The target was the cytidylate kinase CmpK from Bacillota, an enzyme that phosphorylates cytidine monophosphate. Its binding site was a largely helical surface, with a hydrophobic patch bordered by charged and polar side chains.

Target sequence, possibly one domain of the protein: MMNDFVIAIAREFGSGGRIVGELLAQELKVPFYDKELVSLAAKESGFAEEFIQEMEQKRRIDFLNNMYMTSQELPLSEQVFLAQSKAIQEIAKNQSCVIVGRCADYVLRDKKNCIRVFIHAPLELRIKRVKEEYHINKLNLHEYVKKEDKNRGTYYNYFTQEKWGDVQNYHLTIDSSVGIPIVVDVIKTLLTALPGGVVK

Starting minibinder, 87 residues: MSAEEILEEIREELEELEENFDEYRFDDEKFEKFKEKFIELLKKALPGYEKKYRELEKAIDELEDMDKDDVFLAMYLFYGFAKRVAR

All structures and binding outcomes described here were computed, and none was measured. Replacements were made in the binder's parent sequence, the best design at that point, and were carried forward only where stated.

## Design 1: positions 18 and 77

The first design had isoleucine in place of Glu18, which had formed a salt bridge with target Lys43, and valine in place of Leu77, which had rested against target Ala48, Ile52, Gln79 and Val80. It was disfavored by the calculation. No reliable binding geometry emerged, and the effects of removing the charge and shortening the leucine could not be separated.

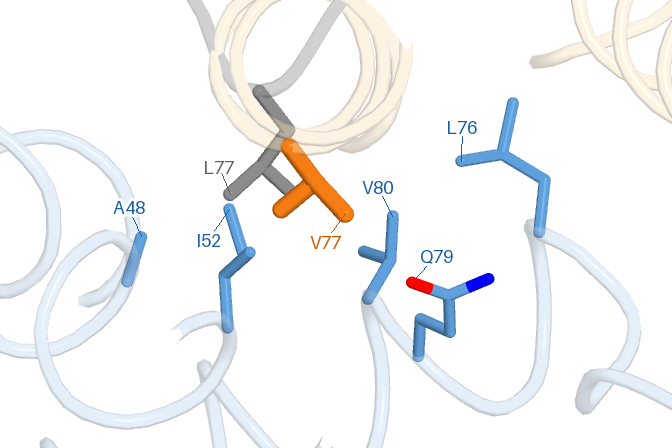
Valine in place of Leu77 near target Ile52 and Val80, with the old side chain gray, the new one orange and target residues blue. Throughout, dashed lines are the polar contacts of just the one model drawn; the description keeps to bonds found in a majority of the models.

## Design 2: positions 72 and 84

Leucine in place of Phe72, which had touched target Lys43, was combined with lysine in place of Arg84, which had no stable partner. Predicted binding was essentially unchanged. Lys84 reached target Glu56, while Leu72 made no lasting contact and binder Phe21 left target Glu36, so small gains and losses may have balanced.

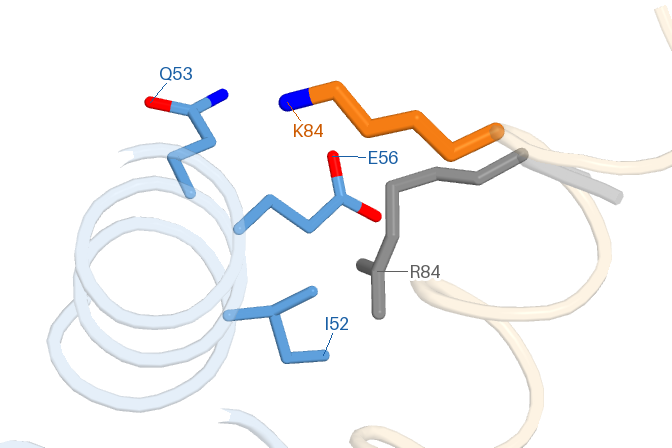
Lysine in place of Arg84, near target Ile52, Gln53 and Glu56.

## Design 3: position 77

Tryptophan was introduced in place of Leu77, the residue lying against target Ala48, Ile52, Gln79 and Val80. The result was a poorer predicted binder. It could not be placed reliably on the target, perhaps because the indole ring was too bulky for this patch.

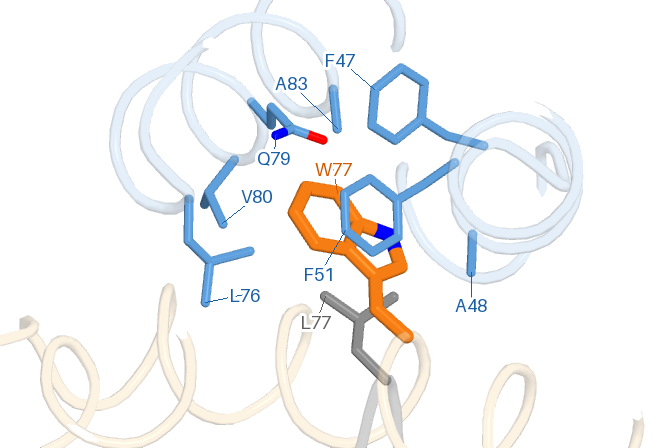
Tryptophan in place of Leu77, near target Phe47, Phe51 and Val80.

## Design 4: position 77

At the same mostly nonpolar patch, threonine was tried in place of Leu77. The calculation disfavored it. The complex was poorly defined, but a short, polar side chain would plausibly cover this surface less well than leucine.

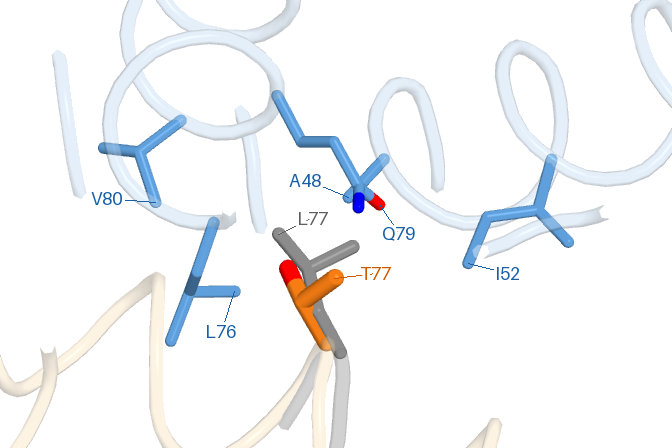
Threonine in place of Leu77, near target Ala48, Ile52 and Val80.

## Design 5: position 55

Lysine in place of Glu55 reversed the charge of a residue that had touched target Glu73. The calculation showed no clear preference. Despite its complementary charge, Lys55 found no steady partner, and binder Ala59 lost contact with target Leu76. Position 55 appeared to contribute little.

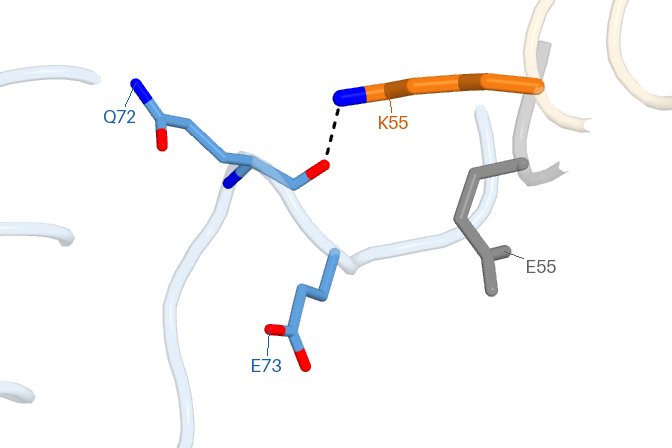
Lysine in place of Glu55, near target Gln72 and Glu73.

## Design 6: position 74

This design carried phenylalanine in place of Ala74, which had sat against target Leu76. It was a poorer predicted binder. No dependable arrangement of the chains was obtained, possibly because a space suited to a methyl group could not admit a ring.

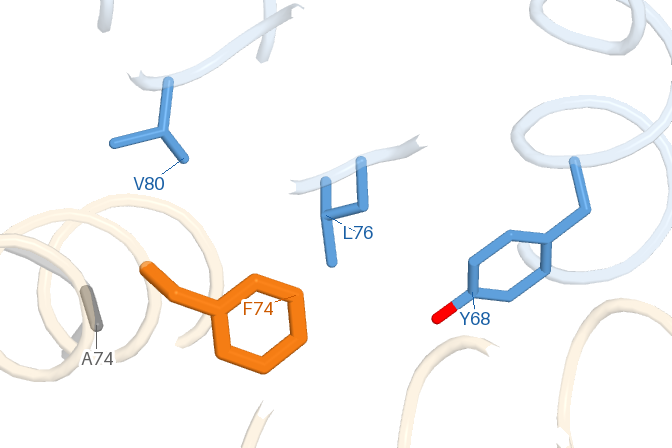
Phenylalanine in place of Ala74, near target Tyr68, Leu76 and Val80.

## Design 7: positions 62 and 78

Isoleucine in place of Glu62 accompanied alanine in place of Phe78. The glutamate had hydrogen-bonded to target Ser77 and the backbone of target Leu76 and Ser77, while the phenylalanine had grazed Leu76. Predicted binding stayed about level. Ala78 had no stable contact, but the binder shifted, bringing its Ile62 to target Tyr158, its Leu56 to target Leu76, and its Ala59 and Leu63 to target Ser77. New packing may have offset the lost hydrogen bonds.

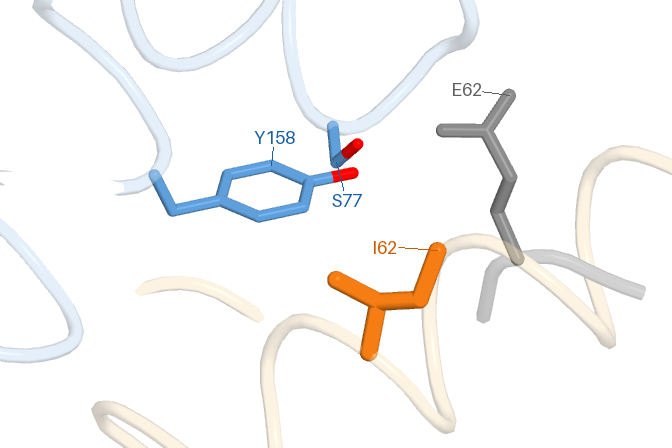
Isoleucine in place of Glu62 near target Ser77 and Tyr158, with the old binder superposed on the new pose.

## Design 8: position 69

Alanine was put in place of Asp69, which had touched target Lys35 and lain close to the similarly charged target Glu36. The replacement was favored by the calculation and entered the parent sequence. Ala69 nestled against both residues, and a backbone hydrogen bond linked it to target Ser39. Binder Phe21 and Arg25 gained target Leu40 and Leu37, respectively, although Arg25 lost its salt bridge to Glu36. Relief of charge repulsion probably allowed a closer fit.

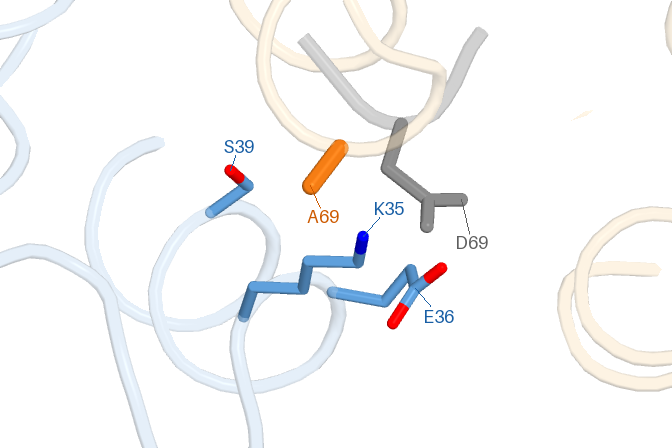
Alanine in place of Asp69, near target Lys35, Glu36 and Ser39.

## Design 9: positions 21 and 77

Valine in place of Phe21, which had covered target Glu36 and Leu40, was paired with methionine in place of Leu77, then against target Ala48, Gln79 and Val80. Together they gave a poorer predicted binder. Met77 contacted target Ala48, Ile52 and Val80, whereas Val21 only brushed Glu36. Lost aromatic packing was a plausible cause, though neither replacement was isolated.

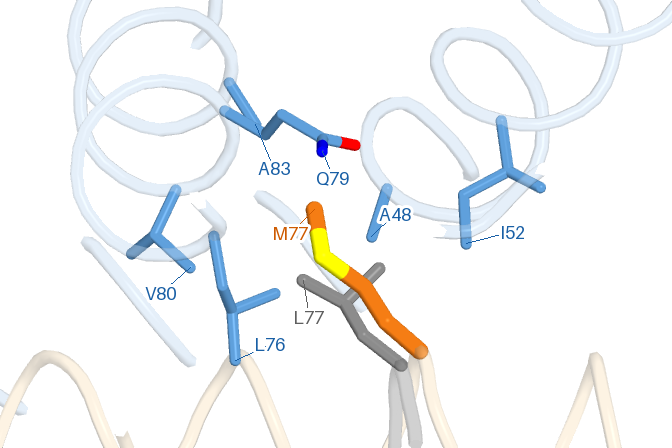
Methionine in place of Leu77, near target Ala48, Ile52 and Val80.

## Design 10: positions 59 and 67

Here phenylalanine stood in place of Ala59, which had lightly touched target Leu76, and alanine in place of Asp67, the salt-bridge partner of target Lys35. The pair was neither favored nor disfavored by the calculation. In a shifted complex, Phe59 met target Leu76, Ser77 and Val80, and Ala67 met target Lys35 and Glu36. These gains may have been cancelled by losing that salt bridge and the packing of binder Phe21.

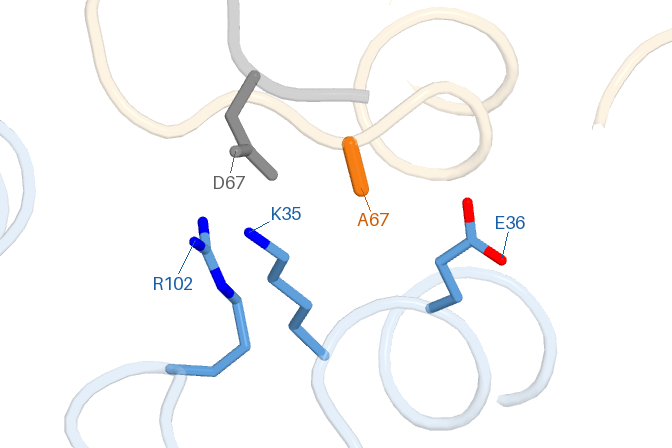
Alanine in place of Asp67, near target Lys35, Glu36 and Arg102.

## Design 11: position 21

The sole replacement was isoleucine in place of Phe21, the ring beside target Glu36 and Leu40. The calculation disfavored this design. Ile21 held no persistent contact, although binder Glu18 reached Leu40. Hydrophobicity alone seemed insufficient without the reach of the ring.

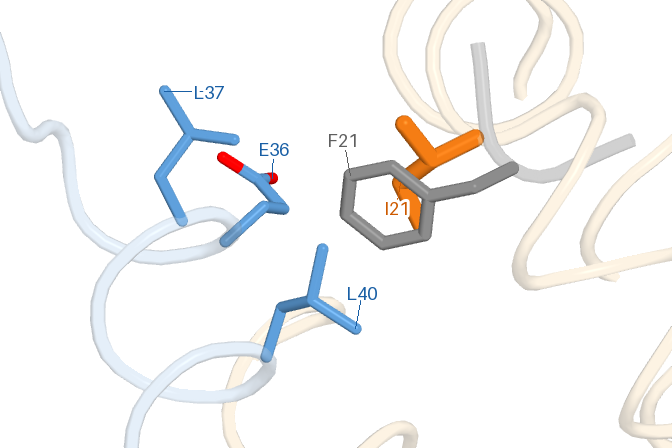
Isoleucine in place of Phe21, near target Glu36, Leu37 and Leu40.

## Design 12: position 70

Phenylalanine was tested in place of Asp70, which had touched target Val80, hydrogen-bonded to target Gln84 and formed a salt bridge with target Arg102. This was probably a poorer predicted binder. The ring lay against the same residues and target Tyr155, but the binder moved, and its Phe21 and Arg25 lost packing. The added nonpolar surface may not have repaid the lost polar bonds.

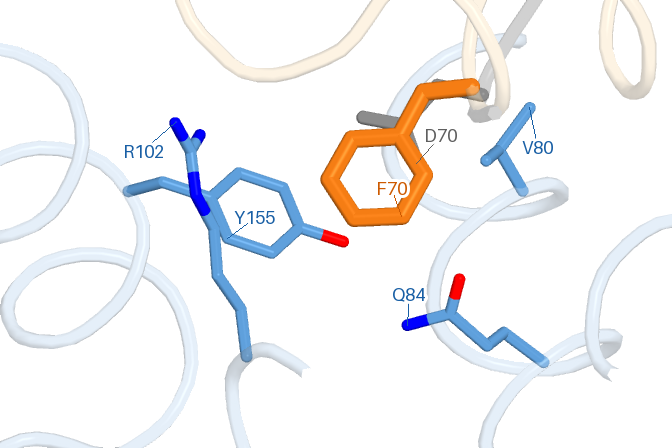
Phenylalanine in place of Asp70, near target Val80, Gln84, Arg102 and Tyr155.

## Design 13: position 73

Methionine in place of Leu73 altered a residue surrounded by target Ser39, Ala42, Lys43, Val80 and Gln84. The design was a far better predicted binder and became the parent sequence. Met73 exchanged Lys43 for target Ala83 and kept the other neighbors, suggesting that its flexible, unbranched chain reached further between the target helices. Binder Arg25 and Arg54 also gained salt bridges to target Glu36 and Glu73, respectively.

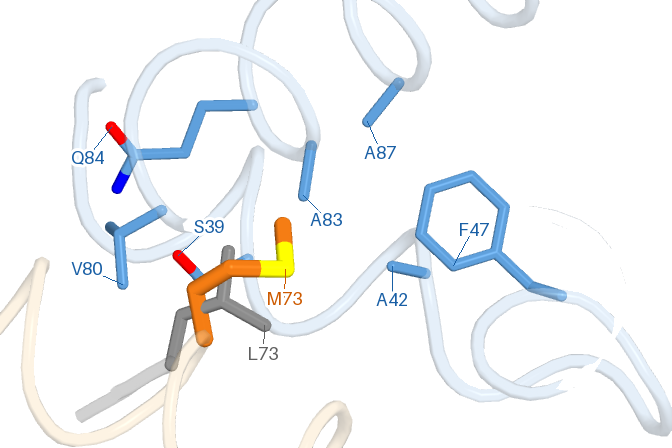
Methionine in place of Leu73, near target Ala42, Val80 and Ala83.

## Design 14: position 73

Threonine was examined in place of Met73, which had lain among target Ser39, Ala42, Val80, Ala83 and Gln84. It was disfavored by the calculation. Thr73 hydrogen-bonded to Ser39 and Gln84 but reached neither alanine, so filling this pocket seemed to matter more than bonding to its polar residues.

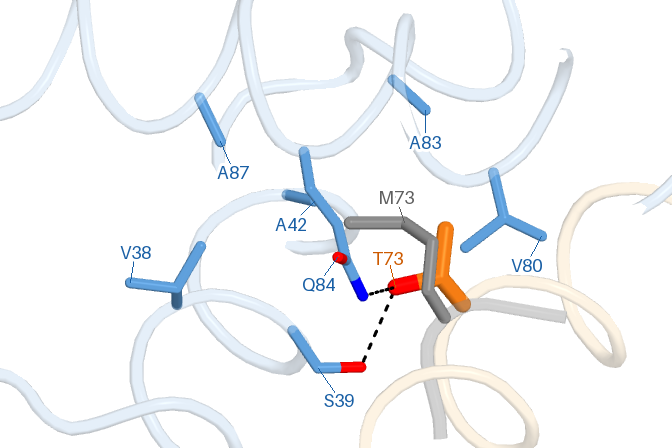
Threonine in place of Met73, near target Ser39, Val80 and Gln84.

## Design 15: positions 68 and 72

Leucine in place of Lys68 and methionine in place of Phe72 changed two residues that had both contacted target Glu36. The calculation favored the pair, and both passed into the parent sequence. Leu68 stayed against Glu36, Met72 settled on target Ser39 and Leu40, and binder Phe21 gained target Leu37. Broader nonpolar packing along this target helix was the likely benefit, but neither replacement could be credited alone.

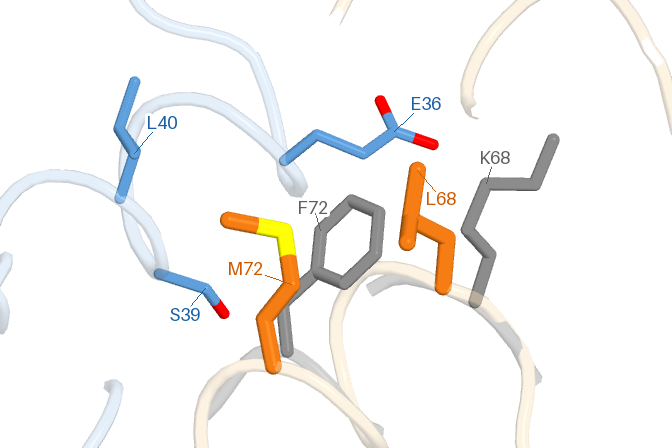
Methionine in place of Phe72 and leucine in place of Lys68, near target Glu36, Ser39 and Leu40.

## Design 16: positions 21 and 80

Glutamine in place of Phe21, which had spanned target Glu36, Leu37 and Leu40, came with alanine in place of Gly80, which had skimmed target Ala48 and Ile52. A far poorer predicted binder resulted. Gln21 scarcely reached Glu36 and Leu40, Ala80 met target Ala48 and Glu49, and binder Met73 lost target Ala42 and Phe47. Loss of the ring, crowding by the new methyl group, or both may have been responsible.

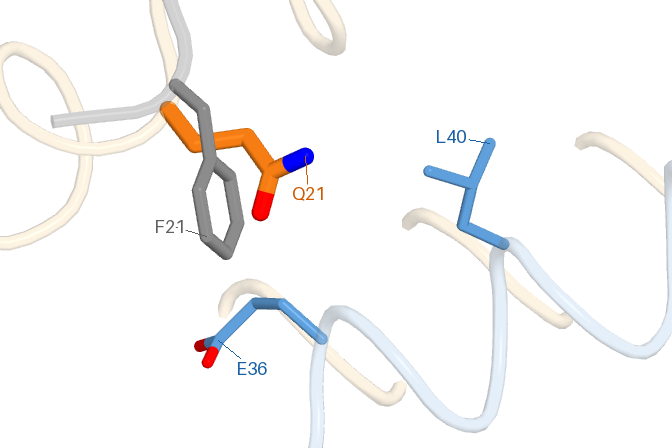
Glutamine in place of Phe21 near target Glu36 and Leu40, with the old binder superposed on the new pose.

## The resulting design and the target's preferences

Design 15 was the best overall and a far better predicted binder than the start, carrying Leu68, Ala69, Met72 and Met73.

Final sequence: MSAEEILEEIREELEELEENFDEYRFDDEKFEKFKEKFIELLKKALPGYEKKYRELEKAIDELEDMDLADVMMAMYLFYGFAKRVAR

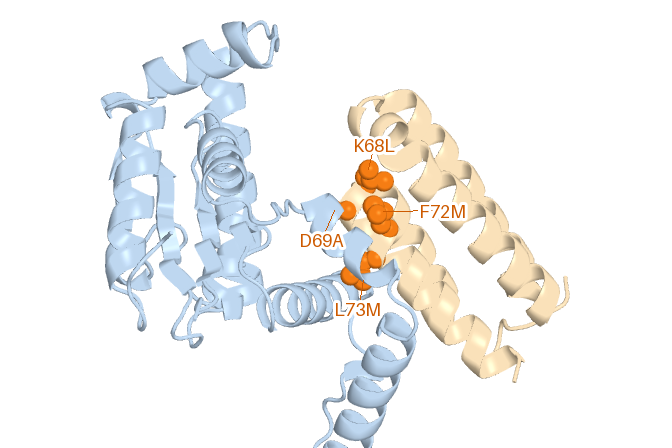
The final complex, with the target pale blue, the binder pale orange and side chains that differ from the start as orange spheres.

The predictions favored an interface built on the binder's fourth helix, with nonpolar side chains matched to the available space. Methionine at 73 suited the pocket around target Ala42, Val80 and Ala83. Leucine at 77 was preferred to tryptophan or threonine, and alanine at 74 to phenylalanine. Along the target helix bearing Glu36 and Leu40, the calculation favored a small, uncharged residue at binder position 69, Leu68 and Met72 as a pair, and an aromatic ring at 21 on the first helix. Binder Asp70, facing target Gln84 and Arg102, was probably worth keeping.

Binder positions 55, 59, 62, 67, 78 and 84 tolerated the replacements tried, mostly in pairs. The features to avoid, according to the predictions, were a negative charge at 69, large rings at 74 or 77, short polar side chains at 73 or 77, and removal of the ring at 21.